Designing a nanobody against a halobacterial output domain

The target was a halobacterial output domain-containing protein, possibly just one domain of it. Its site was a hydrophobic patch formed by helices and loops and bordered by acidic residues.

Target sequence: MSSVTAESNDCASISETARVPHGDDGLSPSLAVVEAIADLAGVEPADLSDEGVVLYEHVDPDALNALVSGRSDADVDVSLTVAGYDVRVGPESAVARRSRD

Starting nanobody: QVQLQESGGGLVQAGESLRLSCAASGGTSSIGDMGWFRQAPGKEREFVASIHVRFGLIYAMDFVKGRFTISRDNSKNTLYLQMNSLKPEDTAVYYCAADTKNSWSKRPERYDYWGQGTQVTVSS

Computed backbone of the complex, before any changes:
Amino acid sequence: MSSVTAESNDCASISETARVPHGDDGLSPSLAVVEAIADLAGVEPADLSDEGVVLYEHVDPDALNALVSGRSDADVDVSLTVAGYDVRVGPESAVARRSRD
Amino acid sequence: QVQLQESGGGLVQAGESLRLSCAASGGTSSIGDMGWFRQAPGKEREFVASIHVRFGLIYAMDFVKGRFTISRDNSKNTLYLQMNSLKPEDTAVYYCAADTKNSWSKRPERYDYWGQGTQVTVSS
Repeated sequence: MSSVTAESNDCASISETARVPHGDDGLSPSLAVVEAIADLAGVEPADLSDEGVVLYEHVDPDALNALVSGRSDADVDVSLTVAGYDVRVGPESAVARRSRD
Repeated sequence: QVQLQESGGGLVQAGESLRLSCAASGGTSSIGDMGWFRQAPGKEREFVASIHVRFGLIYAMDFVKGRFTISRDNSKNTLYLQMNSLKPEDTAVYYCAADTKNSWSKRPERYDYWGQGTQVTVSS
């Protein structure tokens, strides 16, 4: 439904956020997180480890998927920091941004 | 309809290397993840490593990092496990597994297809 996150680019002055949908017909929540971070980093998901980003060193992907995709009666948002990225995983999408701290 | 066939197991001495192969056939375009599990006698089946086919994203357990390398040849639908610096504790039947969802999981119940296994025995 909602609008897609605008293209992540540097046209203004700030690389802001990347938003990637997840769902039964598409990516799992954990893979959406990986893709959102890869988009911000400007690399392919397979190359994230070269950037020092390895999701499963920060959170169990199975546990994240079960928590986000398993809910039926509650909206669950998960917030975590992965190697310099702040990630929020909601019911329909993962949103990543570079950490300011 | 996805069929998996492992090969490359055998008996080796501690410190040696082996390379396992898993050829996938039938319905392979539906495969989301491929991975390796192992099971020693009397033990639970244990996740070793997996690769997400579309993203090339690798998931590996700490106990194998630095010693085992998972890879995949997309043109042949073949998954590999290079095992270096083998130890007697690596003795197990090694299974290839495939999953038709994009879940990227270490849980065996997420994998729909399994090979018959190949024995790896490491003597000291």

All structures and effects described here were computed, and none was confirmed by experiment. Numbering is sequential along each chain rather than by an antibody scheme, and all mutations were in the binder.

In the starting design, the first baseline, Phe55 in CDR2 lay against target Leu27, Leu31, Glu35 and Pro45, and binder Tyr59 against target Tyr56 and Pro61. In CDR3, Trp104 covered target Leu31, Val34, Leu55, Tyr56 and Pro61, while binder Ser105, Lys106 and Arg107 gathered around target Asp62.

Trial 1, p.Ile58Met/p.Trp104Ile/p.Ser105Arg, was predicted to weaken binding greatly. It shrank the broad tryptophan side chain and replaced the serine that hydrogen-bonded to target Asp62. No reliable pose emerged, so the new contacts were unknown.

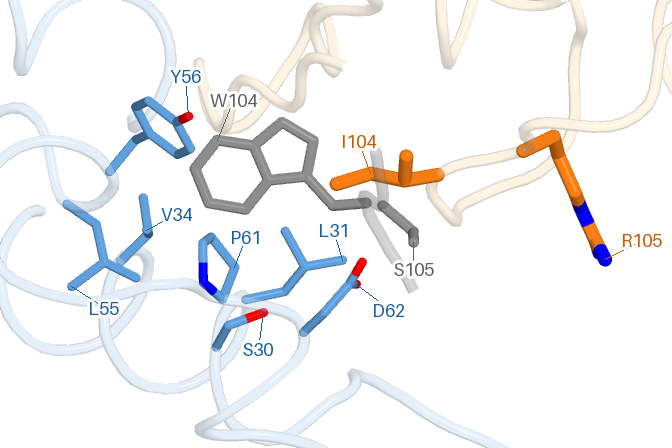
Mutations p.Trp104Ile/p.Ser105Arg near target Leu31, Pro61 and Asp62, with old side chains gray, new ones orange and target residues blue. The close-ups each come from a single predicted structure, whose polar contacts are dashed; the text goes by what most predictions agree on, which may be fewer bonds.

In trial 2, p.Phe55Gly/p.Ser105Glu/p.Arg107Asn, predicted binding was much weaker, and the binder could not be placed confidently. Glycine offered nothing to replace the phenylalanine ring, and glutamate may have repelled target Asp62.

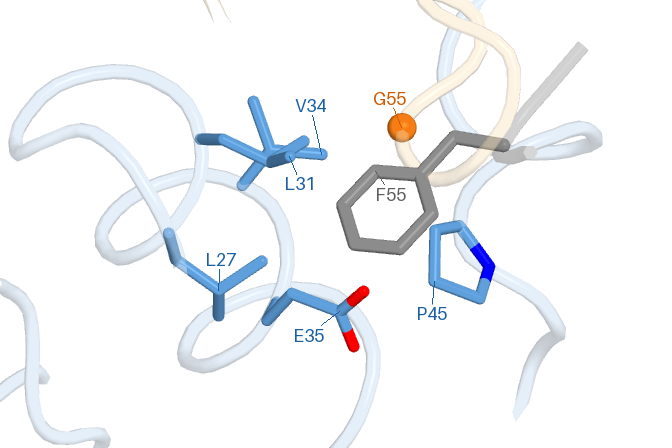
Mutation p.Phe55Gly near target Leu27, Leu31 and Pro45.

Trial 3, p.Tyr59Leu/p.Ser103Leu, was computed to be unfavorable. Binder Leu59 still touched target Tyr56 but no longer Pro61. That loss perhaps outweighed a new hydrogen bond from the binder's Leu103 backbone to target Asn65.

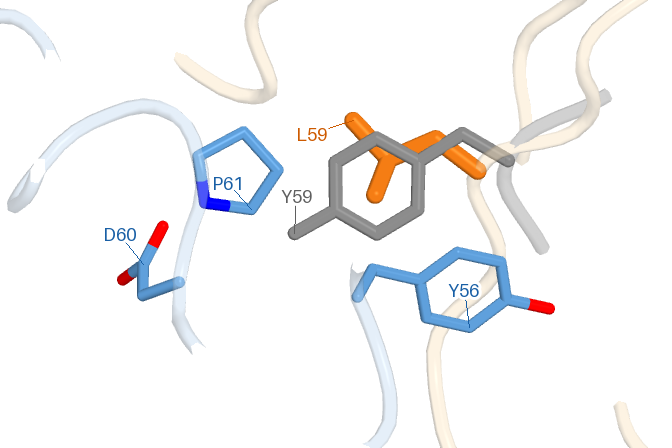
Mutation p.Tyr59Leu beside target Tyr56, Asp60 and Pro61.

Trial 4, p.Tyr59Arg/p.Ser103Ala/p.Arg107Val, was predicted to diminish binding sharply. It removed the ring resting on target Tyr56 and Pro61 and the arginine against target Asp62, leaving no dependable pose to interpret.

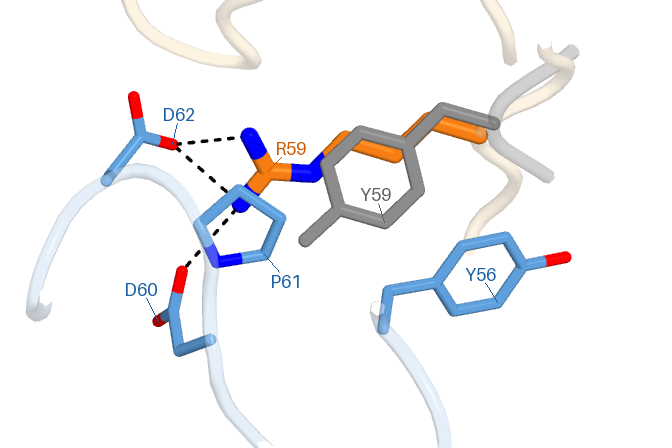
Mutation p.Tyr59Arg beside target Tyr56 and Pro61.

The trial 5 variant, p.Ile58Pro/p.Trp104Tyr/p.Arg110Asp, was predicted to bind worse. Proline gained packing against target Val54 and Tyr56, but tyrosine missed target Val34, Leu55 and Tyr56, which tryptophan had reached. Binder Ser105 and Arg107 also lost their contacts with target Asp62.

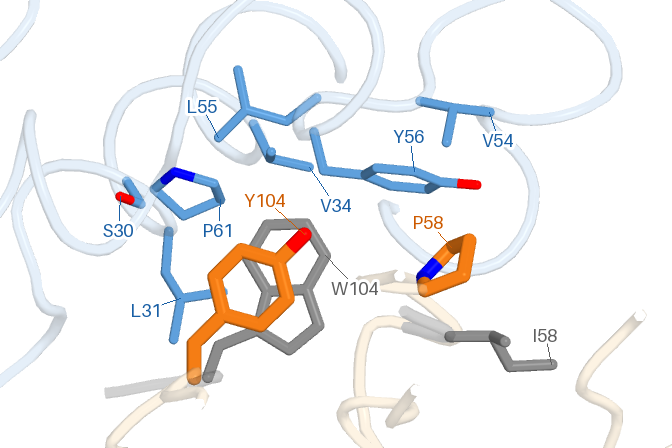
Mutations p.Ile58Pro/p.Trp104Tyr near target Leu31, Val54 and Tyr56.

Trial 6, p.Gly56Arg/p.Ser103Thr, was predicted to strengthen binding and became the baseline. Binder Arg56, like the glycine, only grazed target Ala46. In CDR3, where Ser103 had made glancing contacts, the Thr103 backbone hydrogen-bonded to target Asn65, and binder Asn102 gained a backbone-to-backbone bond with target Ser28. The branched threonine may have steadied the loop, though neither mutation was tested alone.

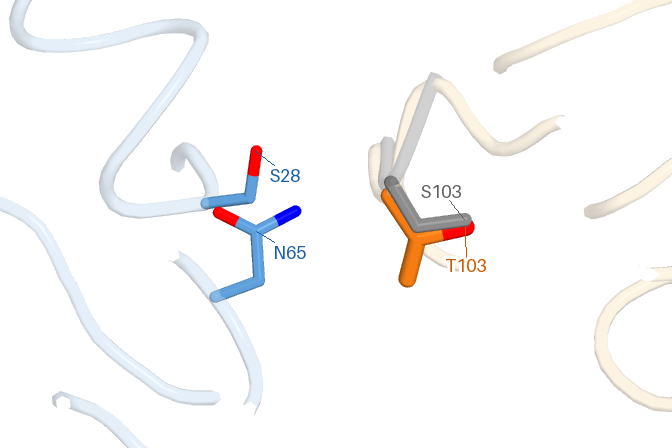
Mutation p.Ser103Thr with target Ser28 and Asn65.

With p.Gly32Tyr/p.Ile58Pro/p.Arg107Tyr in trial 7, predicted binding was far weaker. Binder Tyr32 made no steady contact, proline met target Val54 and Tyr56, and binder Tyr107 kept the packing against target Asp62. Elsewhere, binder Asn102 lost its bonds to target Ser28 and binder Phe55 left target Leu27, possibly loosening that edge.

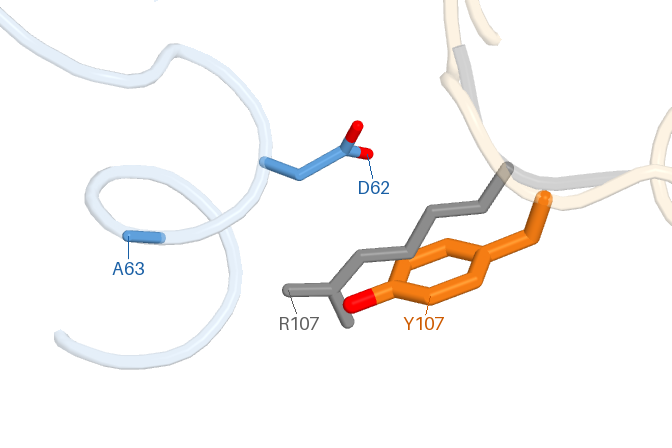
Mutation p.Arg107Tyr beside target Asp62 and Ala63.

Trial 8, p.Gly32Tyr/p.Trp104Ile/p.Arg107Tyr, was predicted to boost binding greatly, and all three mutations joined the baseline. Tyr32 in CDR1 brushed target Asp25, and binder Ile104 kept only target Leu31 and Pro61. However, binder Tyr107 added packing and a hydrogen bond to target Asp60, and the binder's Thr103 side chain bonded to target Ser28 and Asn65. The smaller isoleucine may have let CDR3 settle, although trial 1 showed that it did not guarantee a gain.

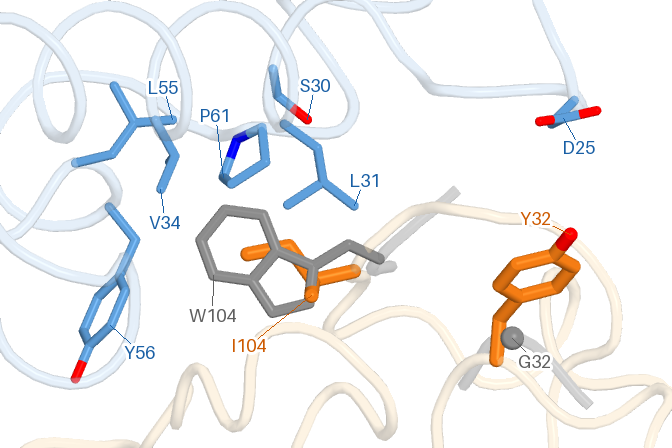
Mutations p.Gly32Tyr/p.Trp104Ile near target Asp25, Leu31 and Pro61.

Trial 9, p.Phe55Leu/p.Ile58Val/p.Tyr107Phe, was computed to be strongly unfavorable. Leucine fell short of target Leu27, while valine, like isoleucine, hardly touched target Tyr56. Without a hydroxyl, binder Phe107 lost the hydrogen bond to target Asp60. Even conservative mutations could thus remove specific contacts.

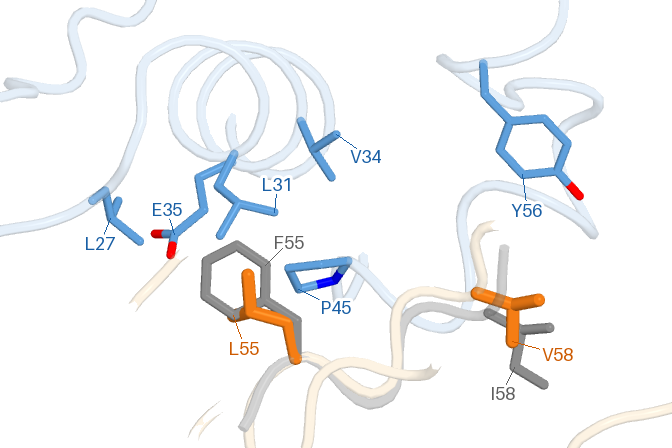
Mutations p.Phe55Leu/p.Ile58Val near target Leu27, Leu31 and Tyr56.

In trial 10, p.Phe55Asp/p.Ile58Phe/p.Ser105Ala, predicted binding was much weaker, with no trustworthy pose. Burying aspartate among the target's leucines would probably be costly, and alanine could not supply serine's hydrogen bond to target Asp62.

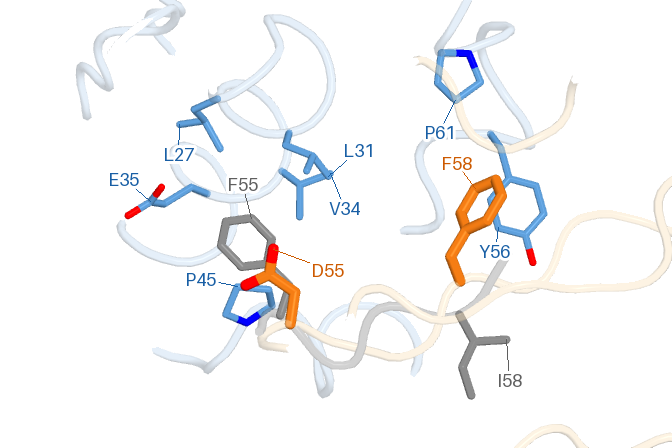
Mutations p.Phe55Asp/p.Ile58Phe laid onto the baseline pose, near target Leu31 and Tyr56.

The trial 11 variant, p.Ile58Pro/p.Asp99Thr/p.Arg110Leu, was predicted to bind better and became the baseline. Proline exchanged a glancing contact with target Tyr56 for packing on Val54. Binder Phe55 gained target Val34, and its backbone bond moved from target Ala46 to Ser49. Neither new CDR3 residue touched the target steadily, and the salt bridge from binder Arg110 to target Asp62 disappeared. Proline may have reshaped CDR2, but given trials 5 and 7, any benefit probably depended on context.

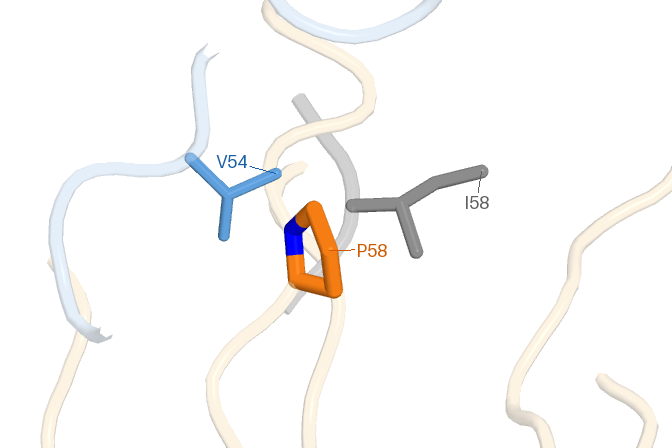
Mutation p.Ile58Pro beside target Val54.

Trial 12, p.Tyr59Arg/p.Ser105Thr/p.Tyr107Asn, was predicted to weaken binding severely, and its pose was uncertain. All three replaced residues had contacted target Asp62, and binder Tyr59 had by then also bonded to target Asp60. Added positive charge apparently could not compensate for disturbing this network.

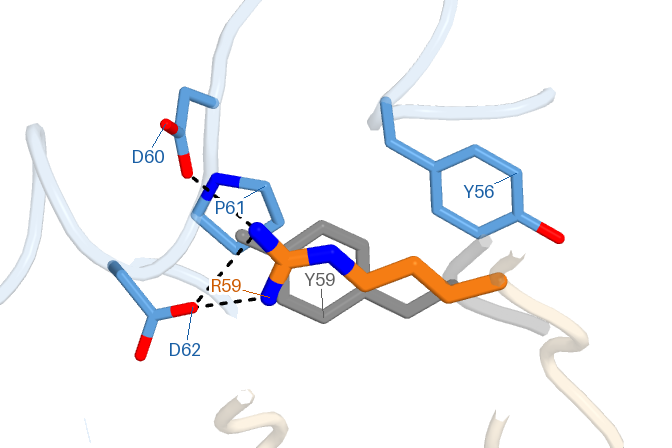
Mutation p.Tyr59Arg with target Tyr56, Asp60, Pro61 and Asp62.

For p.Arg56Asn/p.Ile104Phe/p.Tyr107Arg in trial 13, predicted binding was far weaker, and no pose was convincing. Asparagine could not keep the baseline's salt bridge from binder Arg56 to target Asp50, and phenylalanine may have fitted poorly by target Pro61.

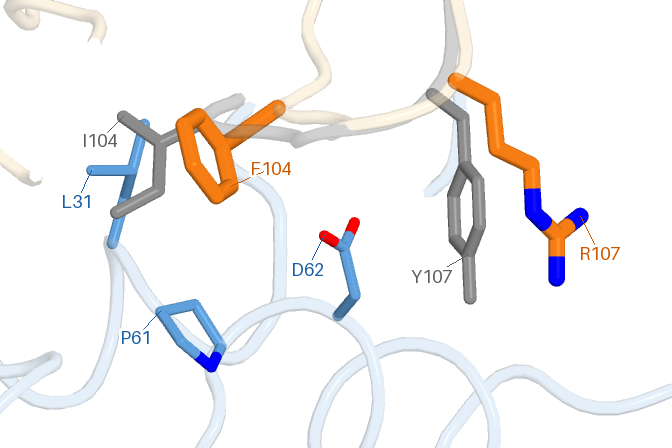
Mutations p.Ile104Phe/p.Tyr107Arg laid onto the baseline pose, near target Leu31, Pro61 and Asp62.

Trial 14, p.His52Phe/p.Thr103Phe, was computed to be highly unfavorable and gave no reliable placement. Binder His52 had rested on target Leu31, and binder Thr103 had linked target Ser28 and Asn65 through hydrogen bonds that a phenyl ring could not make.

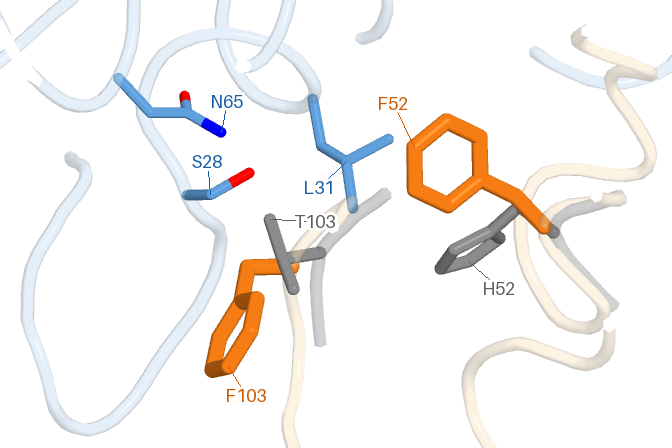
Mutations p.His52Phe/p.Thr103Phe laid onto the baseline pose, near target Ser28, Leu31 and Asn65.

Trial 15, p.Lys101Arg/p.Tyr107Arg, was predicted to diminish binding greatly. Binder position 101 made no steady contact before or after, and Arg107 still lay against target Asp62. Yet the pose shifted, breaking the salt bridges from binder Arg54 and Arg56 to target Glu35 and Asp50. The local contacts did not explain why.

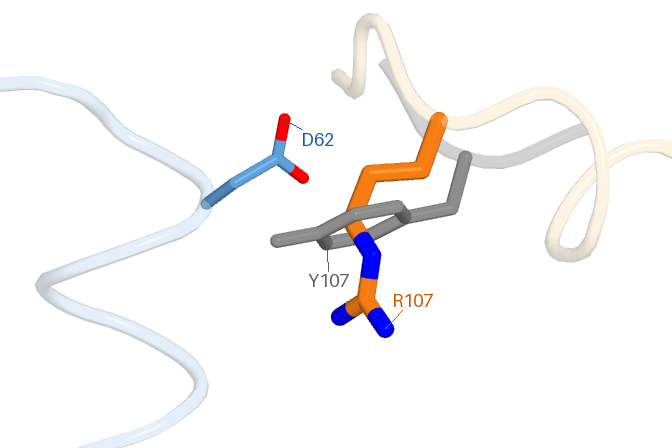
Mutation p.Tyr107Arg beside target Asp62.

The trial 16 variant, p.Phe55Trp/p.Tyr59His, was predicted to bind much worse. Tryptophan merely reproduced phenylalanine's contacts. The shorter histidine kept target Tyr56 and Pro61 but lost the hydrogen bonds to Asp60 and Asp62, a plausible cost alongside the lost salt bridge to target Glu35.

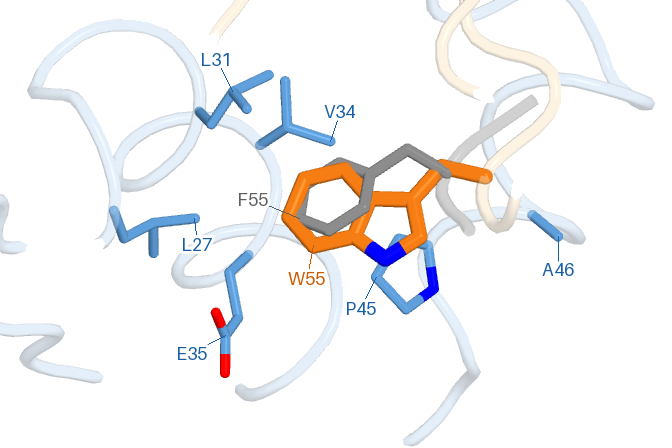
Mutation p.Phe55Trp near target Leu27, Leu31, Val34 and Pro45.

In trial 17, p.Arg56Asn/p.Ile104Tyr, predicted binding was far weaker. Asparagine hydrogen-bonded to target Ala46 and Ser49, and tyrosine added packing on target Leu31. The salt bridges to target Asp50 and Glu35 vanished, however, suggesting that neutral contacts were a poor exchange at this acidic rim.

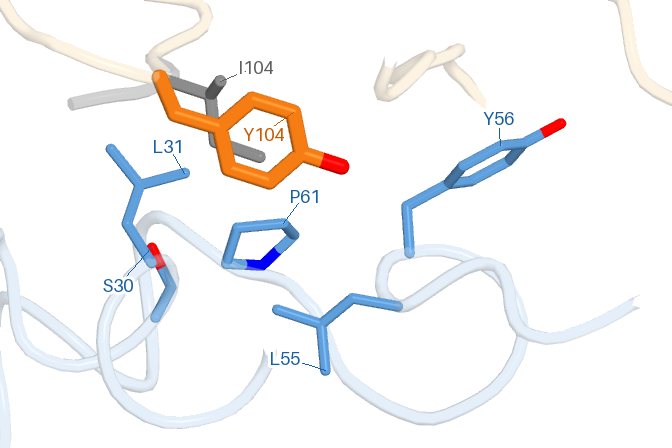
Mutation p.Ile104Tyr near target Leu31 and Pro61.

Trial 18, p.Arg54Leu/p.Arg56Ile/p.Tyr59Phe, was computed to be very unfavorable. Packing against target Ala46, Tyr56 and Pro61 survived, but both arginine salt bridges went, as did the hydroxyl's bonds to target Asp60 and Asp62. Hydrophobic contact alone seemed insufficient.

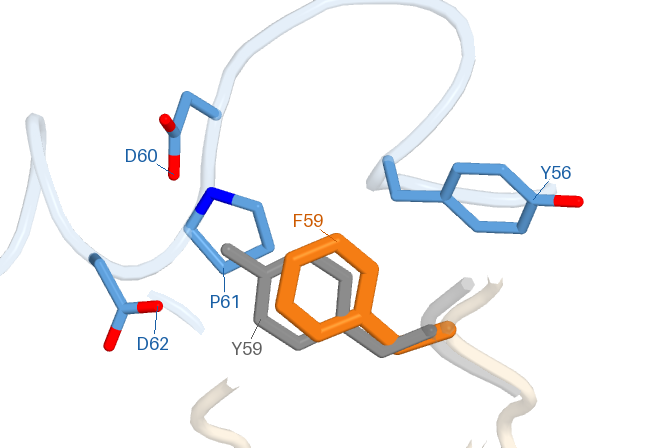
Mutation p.Tyr59Phe with target Tyr56, Asp60, Pro61 and Asp62.

Trial 19, p.Phe55Tyr/p.Leu57Asn/p.Lys106Tyr, was predicted to weaken binding greatly, leaving the pose unresolved. It put polar groups at two hydrophobic contacts, including that of binder Leu57 with target Val54 and Leu55, and removed the lysine paired with target Asp60.

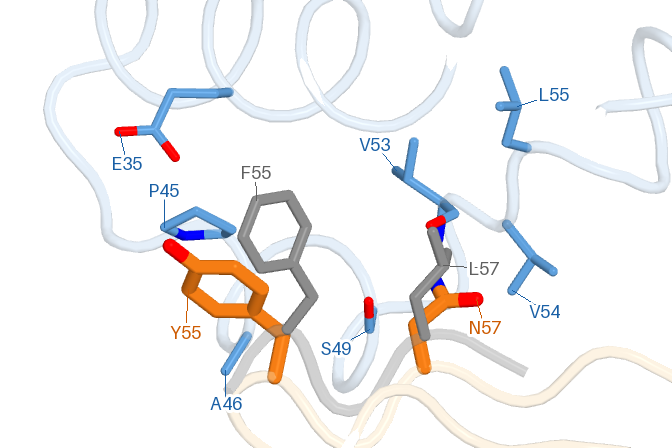
Mutations p.Phe55Tyr/p.Leu57Asn laid onto the baseline pose, near target Pro45, Val54 and Leu55.

The best design came from trial 11 and was predicted to bind far better than the start. It carried p.Gly32Tyr/p.Gly56Arg/p.Ile58Pro/p.Asp99Thr/p.Ser103Thr/p.Trp104Ile/p.Arg107Tyr/p.Arg110Leu.

Final sequence: QVQLQESGGGLVQAGESLRLSCAASGGTSSIYDMGWFRQAPGKEREFVASIHVRFRLPYAMDFVKGRFTISRDNSKNTLYLQMNSLKPEDTAVYYCAATTKNTISKYPELYDYWGQGTQVTVSS

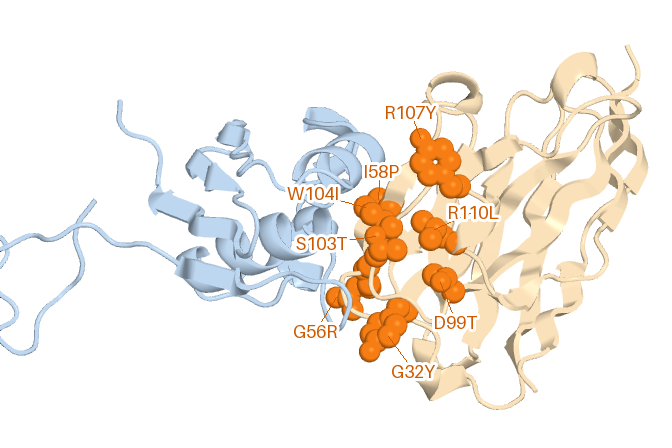
The final complex, with the target pale blue, the binder pale orange and side chains that differ from the start as orange spheres.

The predictions favored hydrophobic packing surrounded by well-placed polar groups, although mutations always came in combination, so each preference remained an inference. In CDR2, they favored Phe55 on the patch around target Leu31, with nonpolar Leu57 and Pro58 against target Val54. Binder Arg54 and Arg56 supplied positive charge for target Glu35 and Asp50, and binder Tyr59 offered both a ring for target Tyr56 and Pro61 and a hydroxyl for target Asp60 and Asp62.

In CDR3, they favored small, polar Thr103 between target Ser28 and Asn65, compact binder Ile104 on target Pro61, and binder Ser105, Lys106 and Tyr107 around the two aspartates. They argued against replacing binder Phe55, Tyr59 or Tyr107, returning an aromatic ring to position 104, or trading the CDR2 arginines for neutral side chains.